# Designing a minibinder against an LEA-2 domain protein

The target is a late embryogenesis abundant protein, an LEA-2 subgroup domain-containing protein from unclassified Gammaproteobacteria. The binder is a 91-residue miniprotein.

Target sequence: MNSFGIRVALLLLAGLVAGCQTGPIRLTDASLQFDLEGLERTHDGLTMSVLVLNPNDHSVLVGGASLSFALEDQQPLTLEVPLNLDIAPRNRERIRVLLPPDRKILEMLGELDDGARARLSYRLEIELQLQDSRPTGSRIDAFLHRVPGQTGRYR

Starting binder: DAEVEAILREARSQAEAERRLEALFERRYGGRARVKLVKPRAEAGEGPDGPIVTVTAFAQLRDERGDVWVIPFPYEYLLAENPRHAEIYLQ

Backbone model:
């Protein structure tokens, strides 16, 4: 029975350590992961799809987002959006944003559709405003391509 | 969007405007909508008839697939014709 007492003591110590981690580890240092899944042109306009992964063991509460999207050397399209979003632990959300109309962006996407260009460089900057920690964000610099066989889709 | 414009024109507070817009979008889209009015960047917007203000309502909706939609609805108005709106939407 001496080993049982030691096991109970170790379990209590593990519980204390877990409690300390949940207490002092706040969302202030949480790192959300972002991915641009793509753009889709529909009759309603241009929709941007962003995946946001919460790798933490606790919920992350999102109160807003700042977006900046630019193709090539064009002036960025900027958008500030309020959100009320709870991203569950170890889970992700697909956020679909209907972008304001931008004639130049649509014109350049048309060049991908027509085959006049094979790709477009883009820069996407995303910053999420979190309720209990500092804002978290990412910058993505990559290339946008037409999805073969799918009109109006780009990734 | 005439219904959005009517709500923004008639509301006596930002909270009333948001509540009425939520009800409108819940009727149109069949889901629970969360609406937030964002202060316009434009105390300084200029139109042909004087200063204009842009107010943007945002709807956040969850569709059947579980995706979260964010939809902006900008509305412009002439400040001189809507002086009450300066108290409600600018500051």
């Amino acid at each position: 029975m001496n080993s049982f007492g030691i096991r109970v003591a170790l379990l209590l110590l593990a519980g204390l350590v877990a409690g300390c981690q949940t207490g002092p580890i706040r969302l202030t240092d949480a790192s959300l992961q972002f991915d641009l899944e793509g753009l889709e042109r529909t009759h309603d306009g241009l929709t941007m799809s962003v995946l946001v992964l919460n790798p933490n063991d606790h919920s992350v509460l999102v109160g807003g987002a700042s977006l900046s999207f630019a193709l090539e050397d064009q002036q960025p399209l900027t958008l500030e959006v309020p959100l009320n979003l709870d991203i569950a632990p170890r889970n992700r959300e697909r956020i679909r944003v209907l972008l304001p109309p931008d004639r130049k962006i649509l014109e350049m996407l048309g060049e991908l559709d027509d085959g006049a260009r094979a790709r477009l460089s883009y820069r996407l900057e995303i910053e999420l405003q979190l309720q209990d920690s500092r804002p978290t964000g990412s910058r993505i610099d990559a290339f946008l391509h037409r999805v073969p066989g799918q009109t109006g889709r780009y990734r | 969007d005439a219904e959005v414009e009517a709500i923004l024109r008639e509301a006596r507070s930002q909270a009333e405007a948001e509540r009425r817009l939520e009800a409108l979008f819940e009727r149109r889209y069949g889901g629970r909508a969360r609406v937030k009015l964002v202060k316009p960047r434009a105390e300084a917007g200029e139109g042909p008839d004087g200063p204009i203000v842009t107010v943007t309502a945002f709807a956040q909706l969850r569709d059947e697939r579980g995706d979260v939609w964010v939809i902006p609805f900008p509305y412009e108005y002439l400040l001189a014709e809507n002086p009450r709106h300066a108290e409600i939407y600018l500051q």

The site lies on the target's β-strands, mainly Glu80 to Leu85 and Glu93 to Leu98, plus Thr47. The starting binder meets the first stretch mostly with its first two strands, and pairs its third strand with the second stretch through backbone hydrogen bonds.

All structures and outcomes here are computed predictions, and none has been tested experimentally. Each trial mutates the parent, meaning the best binder so far, and is compared with it.

## Trial 1

Arg62Asn + Trp69Tyr + Val70Leu is predicted to be very unfavorable for binding. In the parent, Arg62 forms a salt bridge with target Glu93. On strand 3, Trp69 lies against target Thr47 and Arg96, while Val70 meets target Val81 and Val97 and pairs its backbone with Arg96 and Leu98.

The variant cannot be placed reliably, so its contacts are unknown. Losing a charge, shrinking a ring and replacing a strand-favoring β-branched residue could each contribute. The starting design remains the parent.

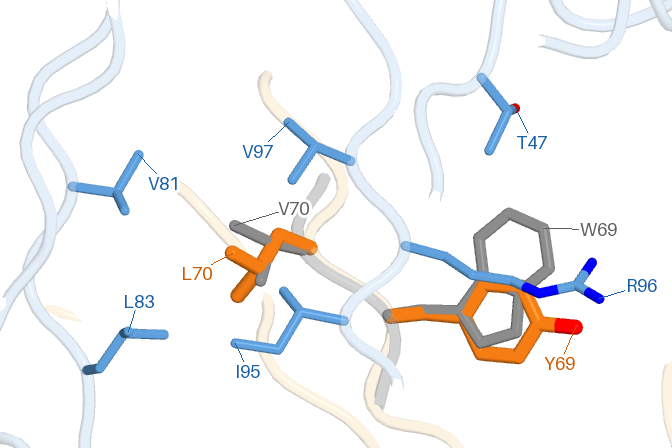
Val70Leu and Trp69Tyr near target Thr47, Val81, Arg96 and Val97, with old side chains in gray, new ones in orange and target residues in blue. Here and below, any dashes link polar atoms that lie close in one sampled model; the discussion ignores those that don't recur across predictions.

## Trial 2

Let's talk about Gln60Phe + Gly66Leu. The pair is predicted to hurt binding badly and gives no dependable pose. The parent's Gln60, on strand 2, rests on target Leu83 and Asn84 and hydrogen-bonds to the Asn84 backbone, which a phenyl ring cannot do. Gly66 only grazes target Glu93, but leucine might strain the backbone at the start of strand 3. Neither mutation is kept.

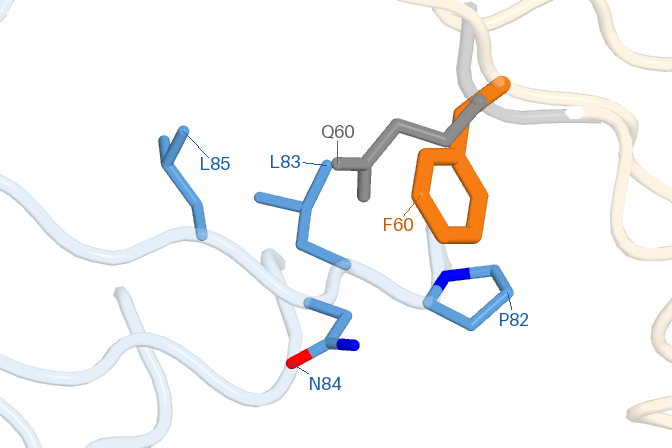
Gln60Phe beside target Pro82, Leu83, Asn84 and Leu85.

## Trial 3

Bearing Lys36Gln + Phe58Leu + Val68Glu, the binder is expected to bind much less strongly. In the parent, Lys36 on strand 1 touches target Pro82, Phe58 on strand 2 covers target Leu79, Val81 and Pro82, and Val68 pairs its backbone with target Arg94 and Arg96.

With no trustworthy pose, I can only infer the cause: leucine offers less hydrophobic surface, and glutamate brings a negative charge near target Glu93. The parent stands.

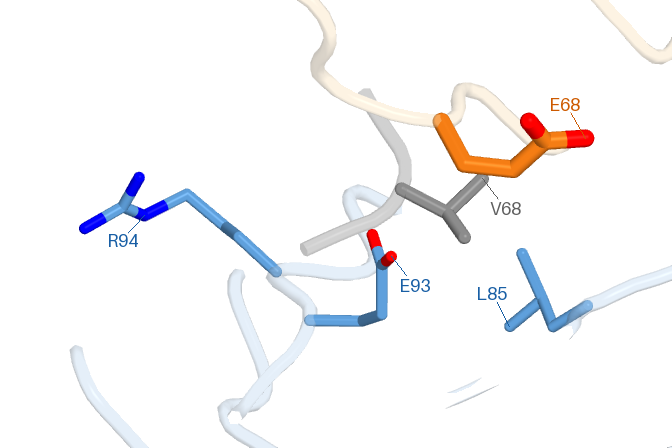
Val68Glu near target Leu85, Glu93 and Arg94.

## Trial 4

After Arg34Lys + Val38Ala + Val70Lys, predicted binding is greatly reduced, and the complex is too uncertain to read. The parent's Arg34 and Val38, both on strand 1, merely brush target Asn84 and Glu80, respectively. Val70Lys is my main suspect, since it would put a charge against the target's nonpolar Val81 and Val97, but it is not tested alone. All three are dropped.

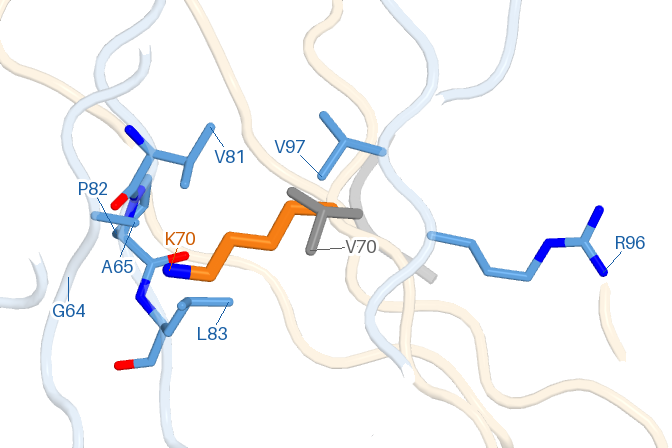
Val70Lys, laid onto the parent's pose, near target Val81, Leu83, Arg96 and Val97.

## Trial 5

Relative to the parent, Lys36Trp + Gln60Glu + Asp67Trp sharply weakens the modelled association and leaves no credible pose. The parent's Asp67, on strand 3, makes salt bridges with target Arg94 and Arg96, which tryptophan cannot form. Glutamate at 60 lacks the amide that can donate a hydrogen bond to the target backbone, and position 36 gains considerable bulk beside target Pro82. Any of these could matter, and none is kept.

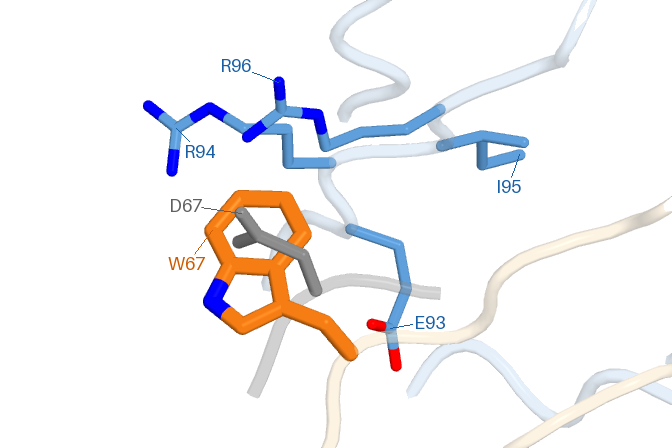
Asp67Trp, laid onto the parent's pose, beside target Glu93, Arg94, Ile95 and Arg96.

## Trial 6

Arg34Asn + Arg62Ile + Ile71Val is unfavorable for predicted binding. The binder shifts, Asn34 settles against target Asn84, and the binder's Val68 picks up target Leu85 and Ile95. Val71, like the isoleucine before it, hardly reaches target Leu98.

Ile62, however, makes no lasting contact where arginine paired with target Glu93. That lost salt bridge may outweigh the added packing. The parent is unchanged.

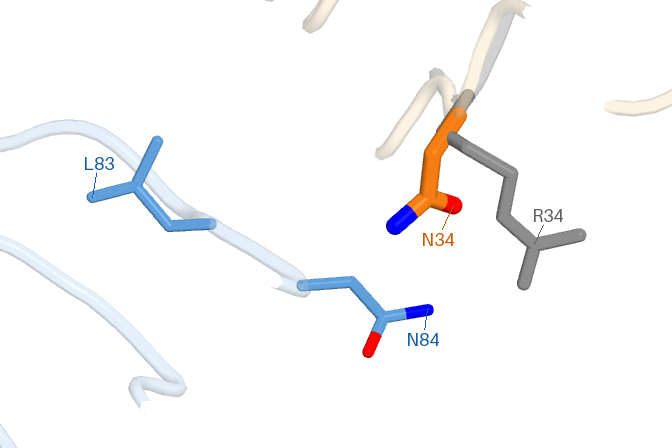
Arg34Asn beside target Leu83 and Asn84.

## Trial 7

Consider Phe58Met + Asp67Ile. Together they hurt predicted binding, and the variant has no well-defined pose. Methionine replaces the rigid ring over target Val81 and Pro82 with a flexible chain, while isoleucine offers no polar partner to target Arg94 and Arg96. The two effects cannot be separated, and both mutations are discarded.

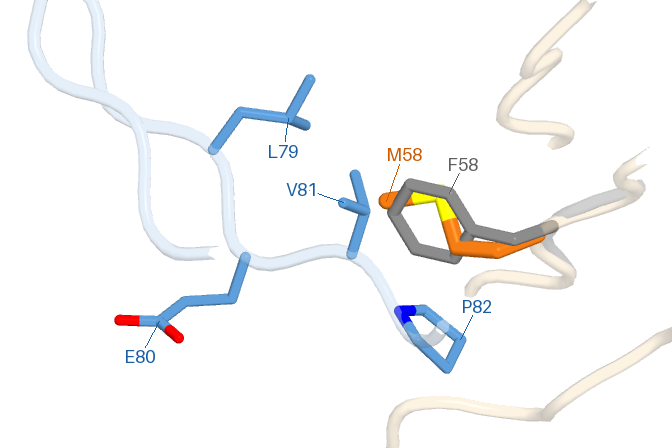
Phe58Met, laid onto the parent's pose, near target Leu79, Glu80, Val81 and Pro82.

## Trial 8

With Phe58Gln + Asp67Glu + Ile71Gln, the binder is predicted to bind far less strongly. Its placement is unreliable, so contacts cannot settle why. Glu67 preserves the charge facing the target arginines, though with a longer reach. The glutamines are bigger chemical changes, putting polar amides by the target's hydrophobic Val81 and Pro82 and near its Leu98. Nothing carries forward.

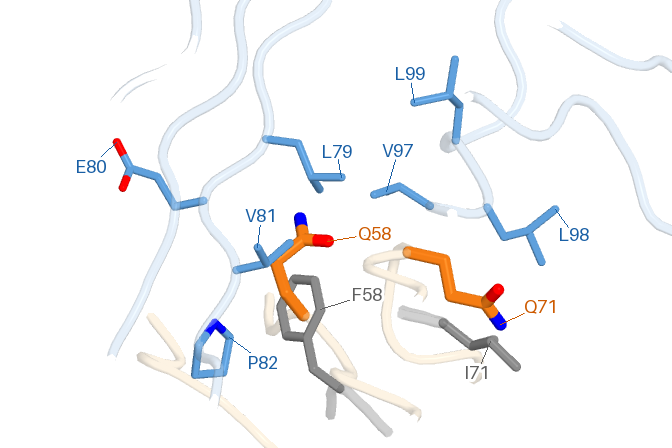
Phe58Gln and Ile71Gln, laid onto the parent's pose, near target Val81, Pro82, Val97 and Leu98.

## Trial 9

Following Arg34His + Asp67Ser, predicted binding is improved. The pose shifts, and His34 lies against target Asn84, which arginine scarcely reached. Ser67 gives up both salt bridges but still touches target Arg94 and Arg96, hydrogen-bonding to the latter. The binder's Arg65 no longer sits close to the like-charged target Arg96, although its Val70 loses target Val97.

Better packing and less repulsion could explain the gain, without either mutation earning sole credit. Evidently position 67 can do without a charge here. This variant becomes the parent.

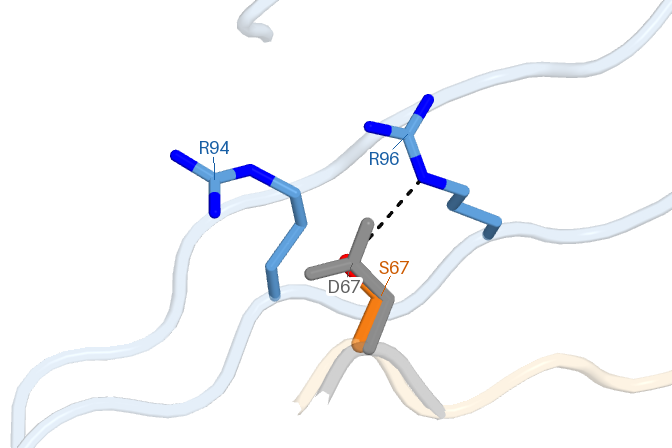
Asp67Ser facing target Arg94 and Arg96.

## Trial 10

Compared with the new parent, His34Arg + Lys36Gln + His85Leu weakens the predicted association. The binder moves again, and the restored Arg34 has no stable contact with the target. Gln36 leaves target Pro82 to hydrogen-bond with Asn84, while the binder's Lys39 takes up Pro82. Binder position 85, in helix 3, makes no persistent target contact with either side chain.

Losing the histidine's packing may matter, but these exchanges do not clearly explain the decline. The trial 9 design stays.

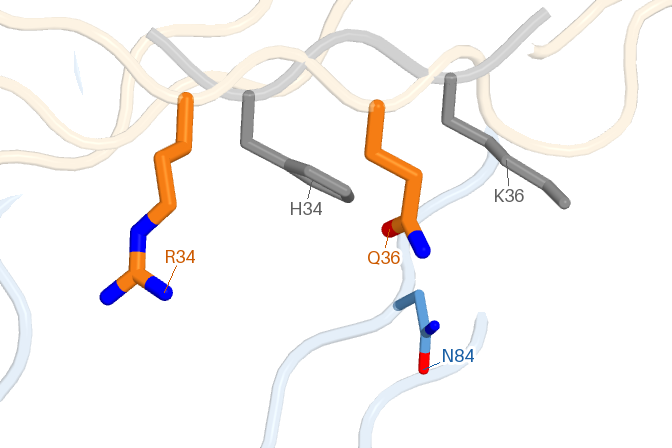
Lys36Gln and His34Arg beside target Asn84, with the parent laid onto the new pose.

## Trial 11

Gln60Phe + Val68Phe + Trp69Glu is strongly unfavorable for computed binding, with no convincing pose. As in trial 2, Phe60 cannot hydrogen-bond to the backbone of target Asn84. Phe68 adds bulk to the paired strand, and Glu69, despite complementing target Arg96 in charge, removes the broad ring that covers that arginine and Thr47. These are plausible costs, and the set is dropped.

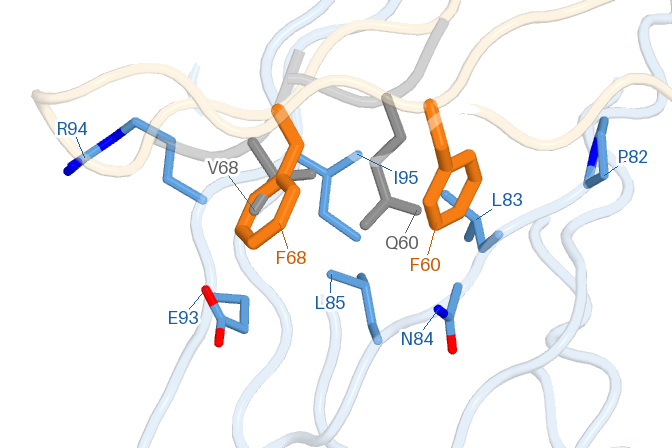
Val68Phe and Gln60Phe, laid onto the parent's pose, near target Leu83, Asn84, Leu85 and Ile95.

## Trial 12

Now take Pro40Val + Ser67Asp + His85Leu. This combination helps predicted binding greatly. Asp67 regains the salt bridges to target Arg94 and Arg96. Neither Val40 nor Leu85 of the binder holds a target contact, yet strand 1 presents different residues: Leu37 now lies across target Pro82, Leu83 and Asn84, while His34 loses Asn84, and Lys36 and Val38 lose Pro82.

Proline lacks a backbone NH and fits poorly within a sheet, so valine at 40 may let the strand rearrange. That is an inference, as no mutation here is isolated. All three are carried into the new parent.

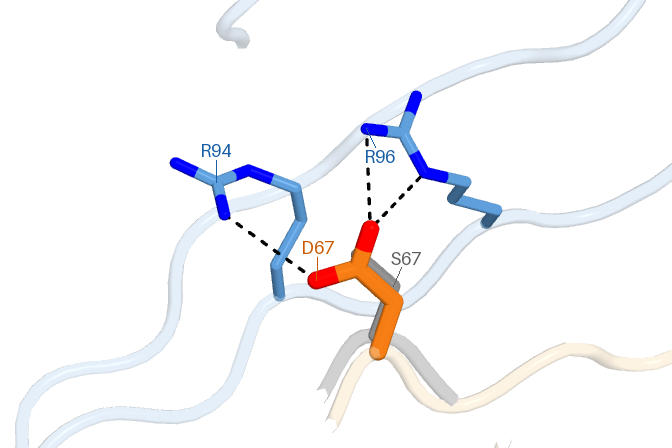
Ser67Asp facing target Arg94 and Arg96.

## Trial 13

Carrying Leu37Ile + Phe58Tyr + Gln60Asn, the binder is modelled to bind much less strongly. Ile37 retains only target Asn84, losing Pro82 and Leu83. Tyr58 keeps target Val81 and Pro82 and adds a hydrogen bond to the Glu80 backbone. The shorter Asn60 bonds to the backbone of target Pro82 instead of Asn84 and no longer rests on Leu83 or Asn84. The binder's Val68 also loses target Ile95.

These conservative changes thin the packing, which an extra hydrogen bond apparently cannot offset. The parent stays.

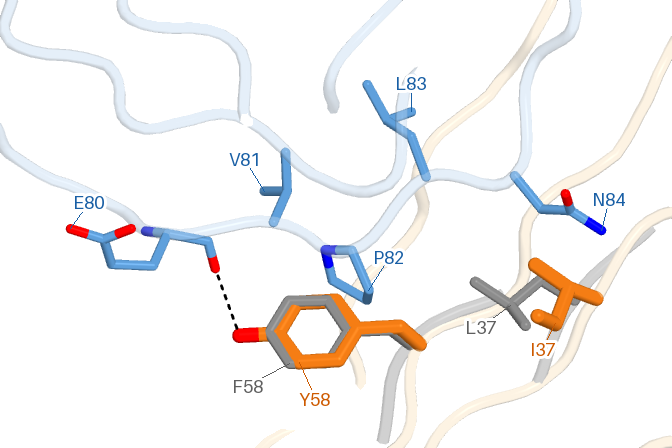
Phe58Tyr and Leu37Ile along target Glu80 to Asn84.

## Trial 14

Predicted binding after Phe58Met + Val68Trp is reduced. Met58 still covers target Val81 and Pro82. Trp68 keeps the backbone pairing and the contact with target Ile95, reaches target Leu85 and Glu93, and hydrogen-bonds to Glu93. The binder's Lys36 gains target Asn84, but its Asp67 stops packing against target Arg96.

The contacts alone do not explain the loss, though the large indole may disturb its neighbor. Neither mutation is retained.

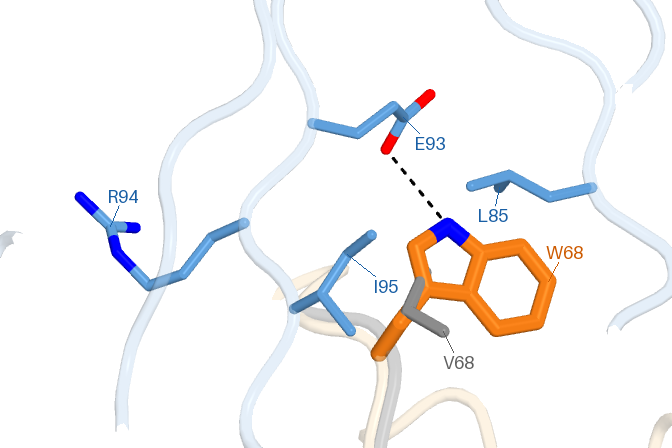
Val68Trp among target Leu85, Glu93, Arg94 and Ile95.

## Trial 15

Against the parent, Leu37His + Val68Tyr + Pro72Tyr greatly weakens the computed association. His37 holds target Leu83 and Asn84 but loses Pro82. Tyr68 stays backbone-paired, trading target Ile95 for Leu85 and Glu93. Where Pro72 touched only target Leu98, Tyr72 also reaches Leu79 and Pro100 and hydrogen-bonds to the backbone of Leu98 and Leu99.

Meanwhile the binder's Gln60 loses its packing on target Leu83 and Asn84, and its Trp69 loses target Thr47. Gains at the edge seem to come at the center's expense, and the parent is kept.

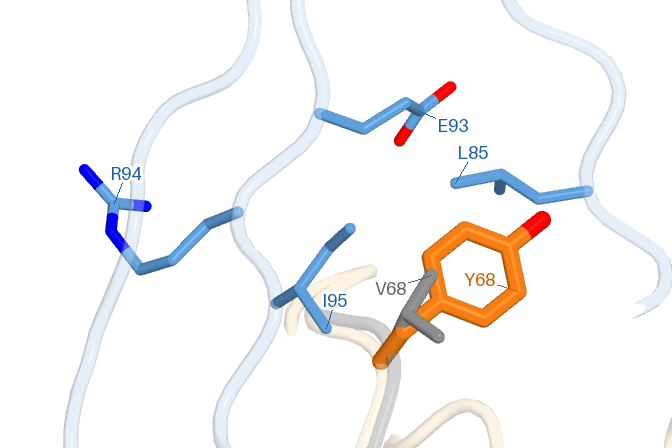
Val68Tyr near target Leu85, Glu93, Arg94 and Ile95.

## Trial 16

Asp67Tyr + Val68Tyr is predicted to be highly unfavorable for binding. Tyr67 still lies against target Arg94 and Arg96, but both salt bridges are gone. Tyr68 keeps its backbone pairing, leaves target Ile95 for Leu83 and Leu85, and hydrogen-bonds to the Asn84 backbone. The binder's Gln60 loses that same partner and bonds to the target Pro82 backbone instead.

Tyrosine thus appears to displace an existing interaction, on top of the lost charge pairing. Both mutations are dropped.

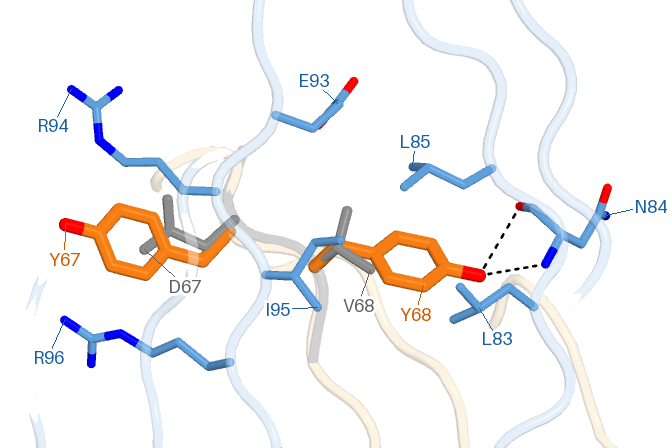
Val68Tyr and Asp67Tyr beside target Leu83 to Leu85 and Glu93 to Arg96.

## The best design and what the target wants

The best design comes from trial 12: DAEVEAILREARSQAEAERRLEALFERRYGGRAHVKLVKVRAEAGEGPDGPIVTVTAFAQLRDERGDVWVIPFPYEYLLAENPRLAEIYLQ

It differs from the start by Arg34His + Pro40Val + His85Leu, with Asp67 restored. Its interface is modelled with confidence and its predicted binding is far better, although none of the three changed residues makes a steady target contact. Their benefit is presumably indirect.

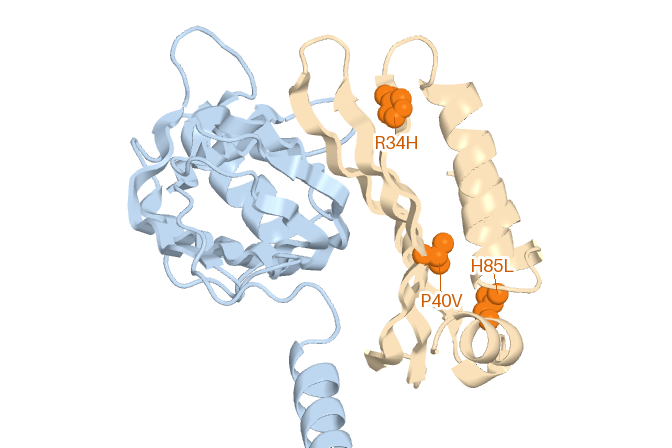
The whole final complex, with the target in pale blue, the binder in pale orange and side chains that differ from the start as orange spheres.

The predictions favor a binder whose third strand pairs with target Arg94, Arg96 and Leu98, using compact valines at 68 and 70 against target Ile95, Val81 and Val97. Beside them, the binder's Trp69 gives a broad ring for target Thr47 and Arg96, and its Pro72 meets Leu98. Charges are best matched by Asp67 facing the two target arginines, though serine is tolerated, and by Arg62 facing target Glu93.

Along target Val81 to Asn84, the predictions favor hydrophobic cover from Leu37 and Phe58, with Gln60 supplying an amide long enough to reach the Asn84 backbone. The binder's Lys39 and Arg41 also rest on target Pro82.

Most of these preferences are inferred from combined mutations. With that caveat, the predictions argue against aromatic bulk at binder positions 60, 67 and 68, charges at 68 and 70, replacing Phe58, and extra contacts that cost the existing packing around target Pro82 to Asn84.